# Mutating a minibinder against phosphoglycerate mutase

The target was the 2,3-diphosphoglycerate-dependent phosphoglycerate mutase from Bacillota.

Target sequence: MEIYIIRHGKTDWNNDRLLQGGTDIELNQDGIDLAVKTGEGLKDVDFDVVYSSPLKRAYKTAELIVGDRDIPIITDDRLREISFGSREGEPSMALKDDPTDPFYFFFHAPEKYDPLDGESFQSVMERTSSFLKEVVEPKENEYKRIMIVGHGAMNKGLQCHMLGHGVKDYWKGDLQHNCAFNIYELKDSKYTLLENNKTFFEK

Starting binder sequence: SEDDFVEYTDEDWEEIFGGYSADELLATLLIMIARMISRVENAPAENRDLVARKEMRYILSFILFMLRKIRRNQ

Predicted structure:
């Protein structure tokens, strides 16, 4: 089974570099346009099912990619982004480089990150592992190709399960660009990464 | 959760701030306190105690590091 994992299109909070987790921000026009172009680039790629985060920015990305095709889109709450709690909307770039703030550890040392009233990396890893074990893995020999539409931190949670990473290695590899795909093969109960940050929107 | 407090060690602080002067460490502490106050004030009422306790533990671990570092340099 091939597994296409995409990060949702752009939002205004992405452009403003704000912490965007459980807050249900919609795609901006650039995000819509990029998702439409991605769907056009995938027109000859068949999917058995699309699984999506229920958050609007992810679900809308899934809808725009599927377009008029008869492909079911199924939401799952386990695919939501990491929650930042009361820190939602704070400027992420200033906080990531500021060692006076607990958010400094979010990228630098995820095992030392304190989410305050938000969600821990361990919580994301548990629910994404649960999704893969309960929804995806039982379908290994039934589906040939699936899509998962998610988020930057949540998609790394999926990677932790698929590649056997602990919390210390949560961010291992490249950060995923909006509307870029990480593509895995699931065969004989083993995951293999095939493509990293692959895009289907052209030029 | 309330039970998932992160523990910060002197080694964690030394890695980040080991090259800081006493004046720079004091400035850092004042920034941490100002941010704690702002974050607690802006948190939803149901979360204020949790946020305050976590911020206080973060700052307290840094204060202990500062005090131990200053004592060693005497």
């Amino acid at each position: 089974m091939e597994i296409y994992i995409i990060r949702h299109g752009k939002t205004d909070w992405n452009n403003d570099r704000l912490l965007q987790g459980g807050t249900d921000i919609e795609l901006n026009q650039d995000g819509i346009d990029l998702a439409v172009k991605t769907g056009e680039g995938l027109k000859d790629v068949d999917f058995d099912v699309v699984y999506s985060s229920p958050l609007k920015r992810a679900y809308k990305t899934a809808e725009l990619i599927v377009g008029d095709r008869d492909i079911p889109i199924i939401t799952d709450d386990r695919l939501r982004e990491i929650s930042f709690g009361s820190r939602e909307g704070e400027p992420s770039m200033a906080l990531k480089d500021d060692p006076t703030d607990p958010f400094y550890f979010f990228f630098h040392a995820p095992e030392k990150y304190d989410p305050l009233d938000g969600e821990s990396f361990q919580s994301v890893m548990e629910r994404t592992s649960s999704f893969l074990k309960e929804v995806v893995e039982p379908k290994e020999n039934e589906y040939k190709r699936i899509m998962i539409v998610g988020h930057g931190a949540m998609n790394k949670g999926l990677q932790c399960h698929m590649l056997g990473h602990g919390v210390k290695d949560y961010w291992k590899g490249d950060l995923q660009h909006n509307c870029a795909f990480n593509i895995y093969e699931l065969k004989d109960s083993k995951y293999t990464l095939l493509e990293n940050n692959k895009t289907f929107f052209e030029k | 959760s309330e039970d998932d407090f992160v523990e910060y060690t002197d080694e964690d602080w030394e890695e980040i701030f080991g090259g800081y002067s006493a004046d720079e460490l004091l400035a850092t502490l004042l920034i941490m306190i100002a941010r704690m106050i702002s974050r607690v004030e802006n948190a939803p009422a149901e979360n204020r105690d949790l946020v305050a306790r976590k911020e206080m533990r973060y700052i307290l671990s840094f204060i202990l590091f500062m005090l131990r570092k200053i004592r060693r340099n005497q």

Every structure and every change in binding described here was predicted, not measured.

## 1. V6D and M32L

Binder V6, in the opening loop, rested against target K112 and D114, while binder M32, in helix 2, lay on target T100. The prediction flagged V6D with M32L as probably far looser than the starting design, which remained the current lead.

The mutant could not be placed reliably on the target. An aspartate beside target D114 may have been repelled, though M32L could also have contributed.

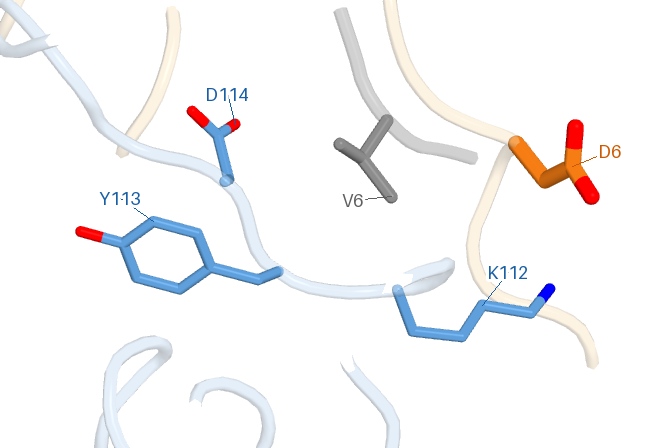
V6D overlaid on the starting pose, with the old side chain in gray, the new one in orange, and target K112, Y113 and D114 in blue. Throughout, dashed lines are the polar contacts of just the one model drawn; some don't hold up in repeat predictions, and the text doesn't count them.

## 2. I31R, R35K and R39F

In binder helix 2, I31 touched target T100, and R35 formed a hydrogen bond with that threonine and a salt bridge with target D98. Binder R39 paired with target E90 and D101 but sat close to the target's positive R87. On this prediction, I31R, R35K and R39F together would make binding stronger, and the mutant became the current lead.

Binder R31 kept the contact with target T100 and added a salt bridge to D98, while binder K35 bridged target D98 and D101. Binder F39 settled against target R87, P102 and L116. The gain plausibly came from matching the aspartates with positive charge and replacing a repulsion with nonpolar packing, but no mutation was tested alone.

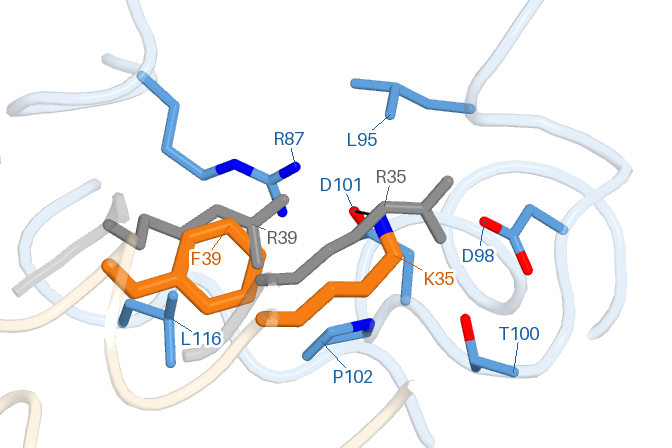
R39F and R35K among target R87, D98, D101, P102 and L116.

## 3. D12P, V51F and Y58L

Binder D12, in helix 1, made a salt bridge with target K112. In binder helix 3, V51 touched target L116 and D117, and Y58 lay against target P102 and F105 while hydrogen-bonding to the P99 backbone. The modelled verdict on D12P, V51F and Y58L was a probable large impairment, so none was kept.

No dependable pose emerged. Proline may have disturbed the helix as well as removing the salt bridge, phenylalanine may have crowded a valine-sized space, and leucine offered no ring for packing.

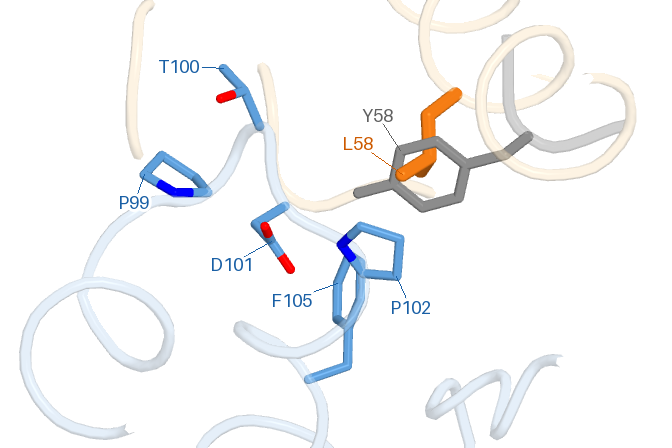
Y58L beside target P99, P102 and F105.

## 4. F17R and K54L

Binder F17, in helix 1, leaned on target P99. Binder K54, in helix 3, lay along target D114 and L116, forming a salt bridge to the first and a hydrogen bond to the backbone of the second. In the prediction, the F17R and K54L mutant behaved as a severely compromised binder, and the lead was unchanged.

Its position on the target was uncertain. Both swaps looked chemically mismatched, putting a charge against a proline ring and a hydrocarbon against an aspartate.

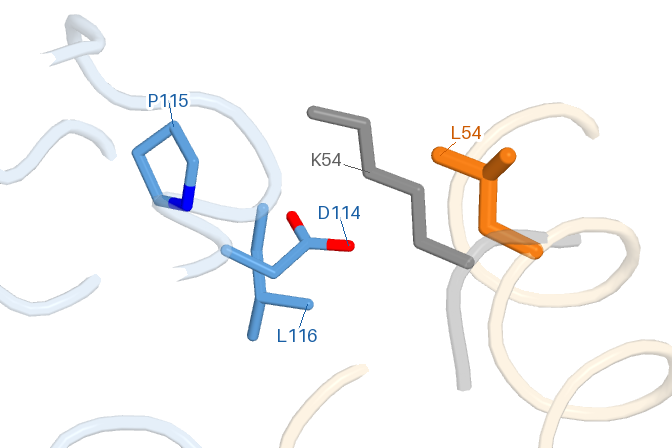
K54L overlaid on the lead's pose, near target D114, P115 and L116.

## 5. V6T and N47R

The binder's loop residue V6 touched target K112 and D114, and its helix 3 residue N47 hydrogen-bonded to target D117. Against the target, V6T with N47R made for a worse predicted binder, and both were dropped.

Binder T6 held on to target K112 but lost D114, while binder R47 bonded to the backbone of target D117. Thinner loop packing may explain the decline, though arginine could also have been a poorer fit.

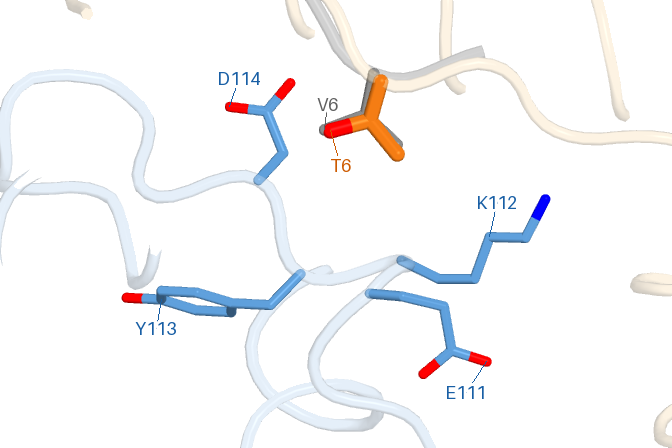
V6T next to target K112, Y113 and D114.

## 6. L50I and E55N

In binder helix 3, L50 only grazed target L116, whereas E55 packed against it. L50I with E55N was flagged as probably indistinguishable from the current lead in computed binding, and was not adopted.

Binder I50 made no lasting contact, and N55 just brushed target L116. Neither original side chain seemed to contribute much.

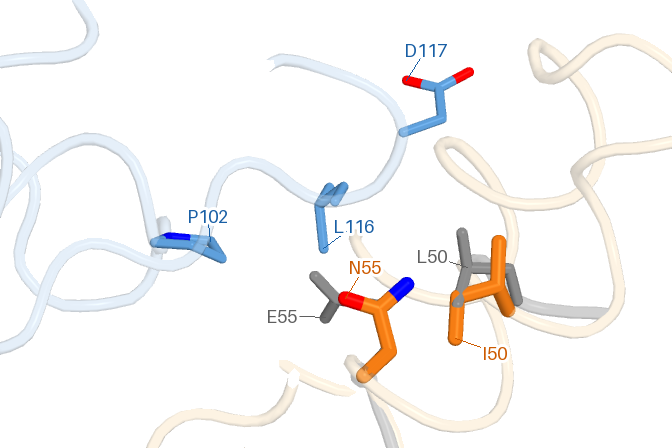
E55N and L50I near target P102, L116 and D117.

## 7. K35N, A43K and K54H

Binder K35 paired with target D98 and D101, and binder K54 with target D114. A43, in the loop after binder helix 2, skimmed target S86 and D117. By this prediction, K35N, A43K and K54H would weaken binding, so the lead stood.

Binder K43 gained hydrogen bonds to target S86 and a salt bridge to E90. However, binder N35 and H54 had no salt bridges, hydrogen-bonding instead to target T100 and D114 respectively, and binder F39 lost target P102. The new loop contacts apparently could not make up for the missing lysines.

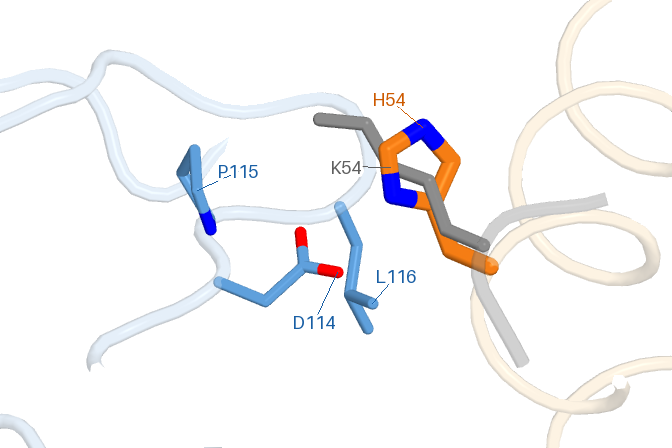
K54H beside target D114, P115 and L116.

## 8. K35E and N47H

Binder K35 faced the acidic target pair D98 and D101, while binder N47 bonded to target D117. On the target, K35E with N47H was computed as a probable major impairment and was discarded.

No convincing complex formed. Repulsion between the glutamate and the aspartates was a likely cause, although the histidine's share could not be separated.

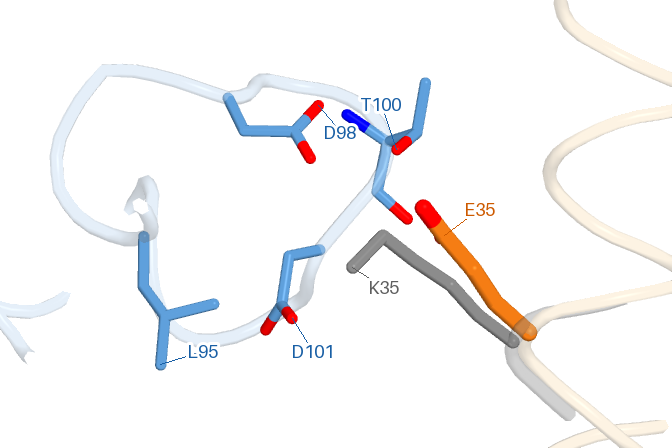
K35E overlaid on the lead's pose, near target D98, T100 and D101.

## 9. L50F and E55A

Binder L50 and E55 both met target L116 from helix 3, the leucine only faintly. The L50F and E55A mutant was predicted to bind about as well as the current lead, which stayed in place.

Binder F50 still scarcely reached target L116, and A55 had no steady partner. Binder M36 picked up target P102, while binder Y58 lost target F105 and its bond to the P99 backbone. Positions 50 and 55 again looked peripheral.

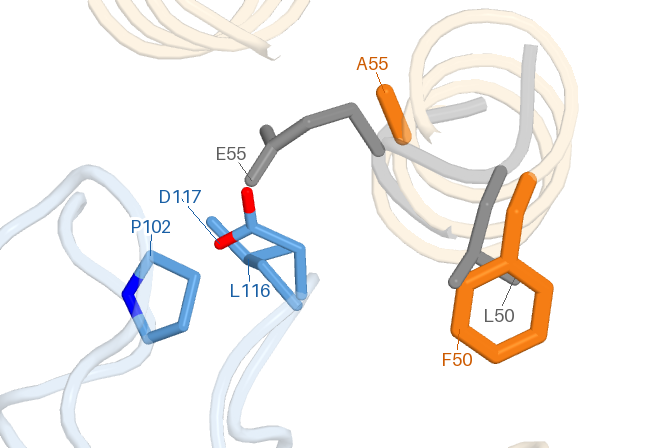
E55A and L50F near target P102, L116 and D117.

## 10. W13Y and T28A

In the current lead, binder W13 in helix 1 brushed target P99 and F105, and binder T28 in helix 2 brushed target T100. W13Y with T28A made for essentially unchanged predicted binding, and neither was carried forward.

Binder Y13 had no stable contact, and A28 stayed at the edge of target T100. Binder Y8 and Y58 lost packing on target K112 and P102 respectively, at no evident cost. The mutated residues were probably too marginal to matter much.

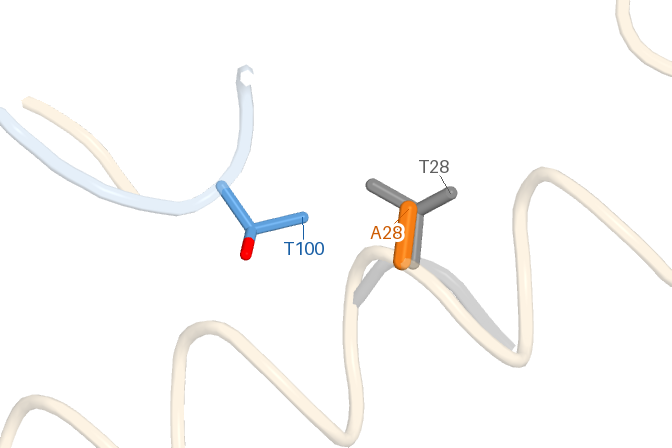
T28A beside target T100.

## 11. D12K and F17Y

In binder helix 1, D12 paired with target K112 and F17 rested on target P99. D12K with F17Y was flagged as probably much looser than the current lead in the prediction, and was set aside.

The binder adopted a different pose, in which neither new residue held a contact. Reversing the charge opposite target K112 may have destabilized the original arrangement, and the added hydroxyl may have suited the proline poorly.

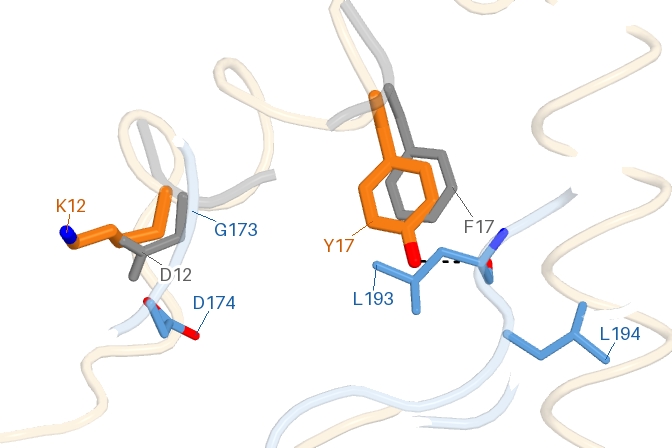
F17Y and D12K, with the lead overlaid on the mutant's pose and target G173, D174, L193 and L194 drawn.

## 12. N42K and Y58F

Binder N42, in helix 2, hardly reached target S86. Binder Y58, in helix 3, met target P102 and F105 and bonded to the P99 backbone. On this prediction, N42K with Y58F would strengthen binding, and the mutant became the current lead.

Binder K42 formed a salt bridge with target E90, which had lost its partner with R39F. Binder F58 packed against target T100 and P102 without the hydrogen bond, which mutant 9 had suggested was dispensable. The new charge pair, the altered ring packing or both could account for the gain.

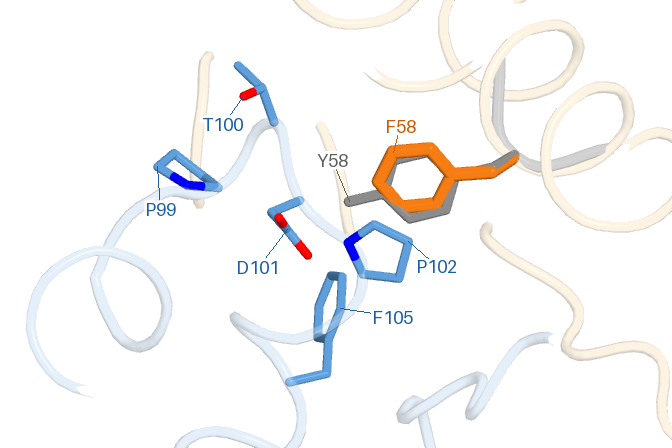
Y58F among target P99, T100, P102 and F105.

## 13. T9E and N47K

Binder T9, in the opening loop, had no regular partner, and binder N47 hydrogen-bonded to target D117. The computed result for T9E with N47K was a probable wash, so the lead was retained.

Binder E9 only grazed target K112. Binder K47 touched target D117 without a hydrogen bond, and binder P44 joined it there. The bond therefore seemed replaceable, at least in this combination.

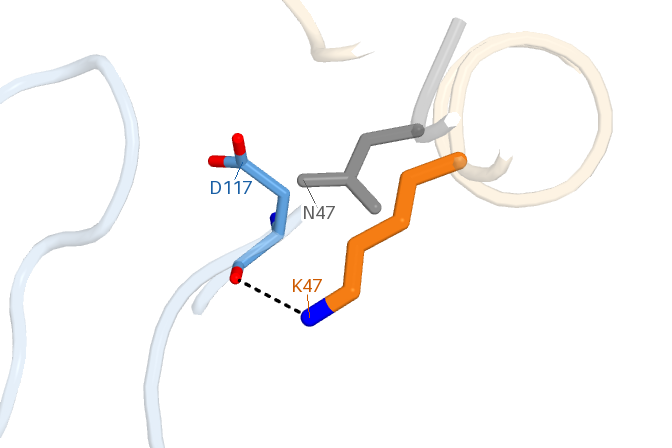
N47K beside target D117.

## 14. M32A, E55R and F58W

Binder M32 lay on target T100, binder E55 on target L116, and binder F58 on target T100 and P102. The M32A, E55R and F58W mutant behaved as a compromised binder in the model and was not kept.

Binder R55 bonded to the backbone of target T100 and touched P102 and L116. But binder A32 barely reached target T100, binder W58 lost target P102, and binder E7 and Y8 let go of target K112. A bulkier ring and a trimmed methionine may have shifted the binder enough to loosen its loop.

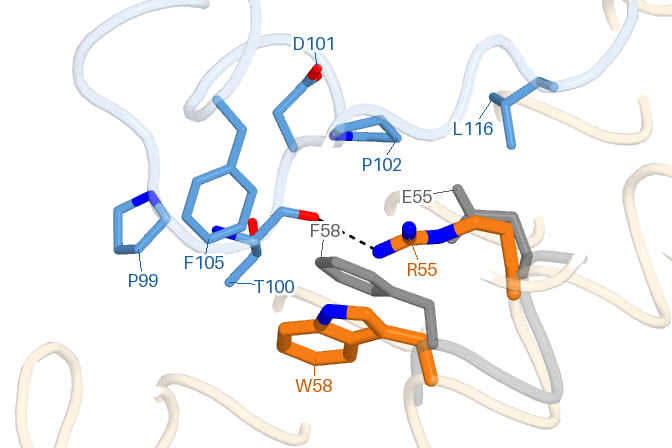
F58W and E55R near target T100, P102 and L116.

## 15. A43N and N47H

The binder's loop residue A43 skimmed target S86 and D117, and binder N47 bonded to that aspartate. Against the target, A43N with N47H made for a far worse predicted binder, leaving the lead as it was.

Both new residues made only glancing contact, and binder F39 lost target L116. Histidine may fit position 47 less easily than the flexible lysine did, but it was never tested alone, and these contacts did not fully explain so large a drop.

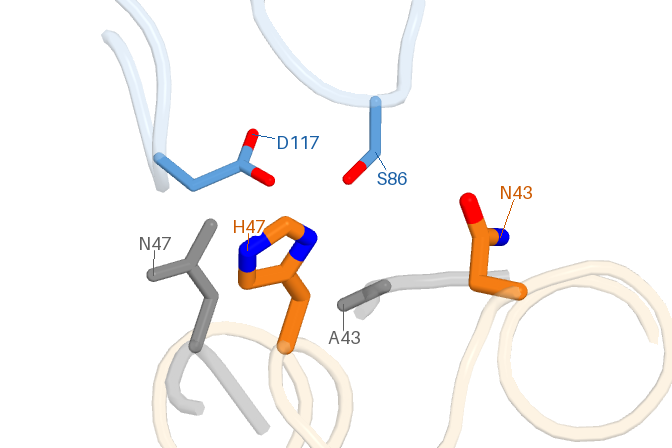
N47H and A43N near target S86 and D117.

## The final design and what the target wants

The best design was mutant 12, carrying I31R, R35K, R39F, N42K and Y58F. It was predicted to bind far better than the start, with a confidently modelled interface.

Final binder sequence: SEDDFVEYTDEDWEEIFGGYSADELLATLLRMIAKMISFVEKAPAENRDLVARKEMRFILSFILFMLRKIRRNQ

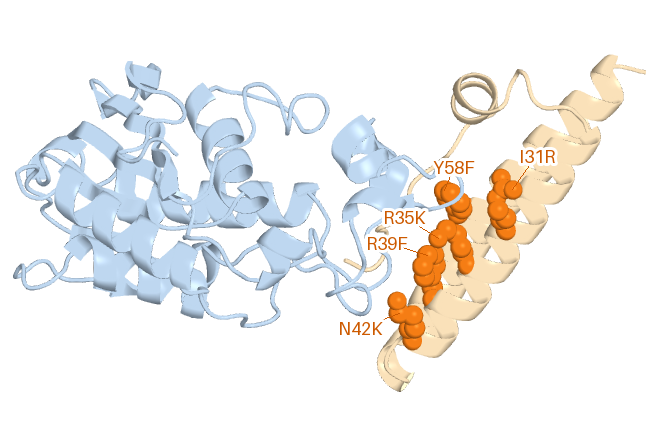
The whole final complex, with the target in pale blue, the binder in pale orange, and side chains that differ from the start as orange spheres.

The predictions favored lysines opposite the target's acids: binder K35 at D98 and D101, K42 at E90, and K54 at D114. They also favored phenylalanine at binder positions 39 and 58, covering target R87, T100, P102 and L116 between them. Binder R31 and M32 packed on target T100, with R31 no longer holding its salt bridge in the final model.

The favored design also kept an acid at binder position 12 for target K112, which binder V6, E7 and Y8 helped to hold. Nonpolar binder I16 and F17 covered the patch around target P99, while binder N47 and V51 met target D117. Binder positions 9, 13, 28 and 50 tolerated the swaps tried, as did 55 with asparagine or alanine.

Because mutations always came in groups, the warnings are inferences. The predictions argued against removing or reversing the binder's charges at 12, 35 and 54, adding polarity at 6 or 17, replacing M32, or placing histidine at 47. They likewise disfavored combinations with a bulky residue at 51, or with leucine or tryptophan at 58.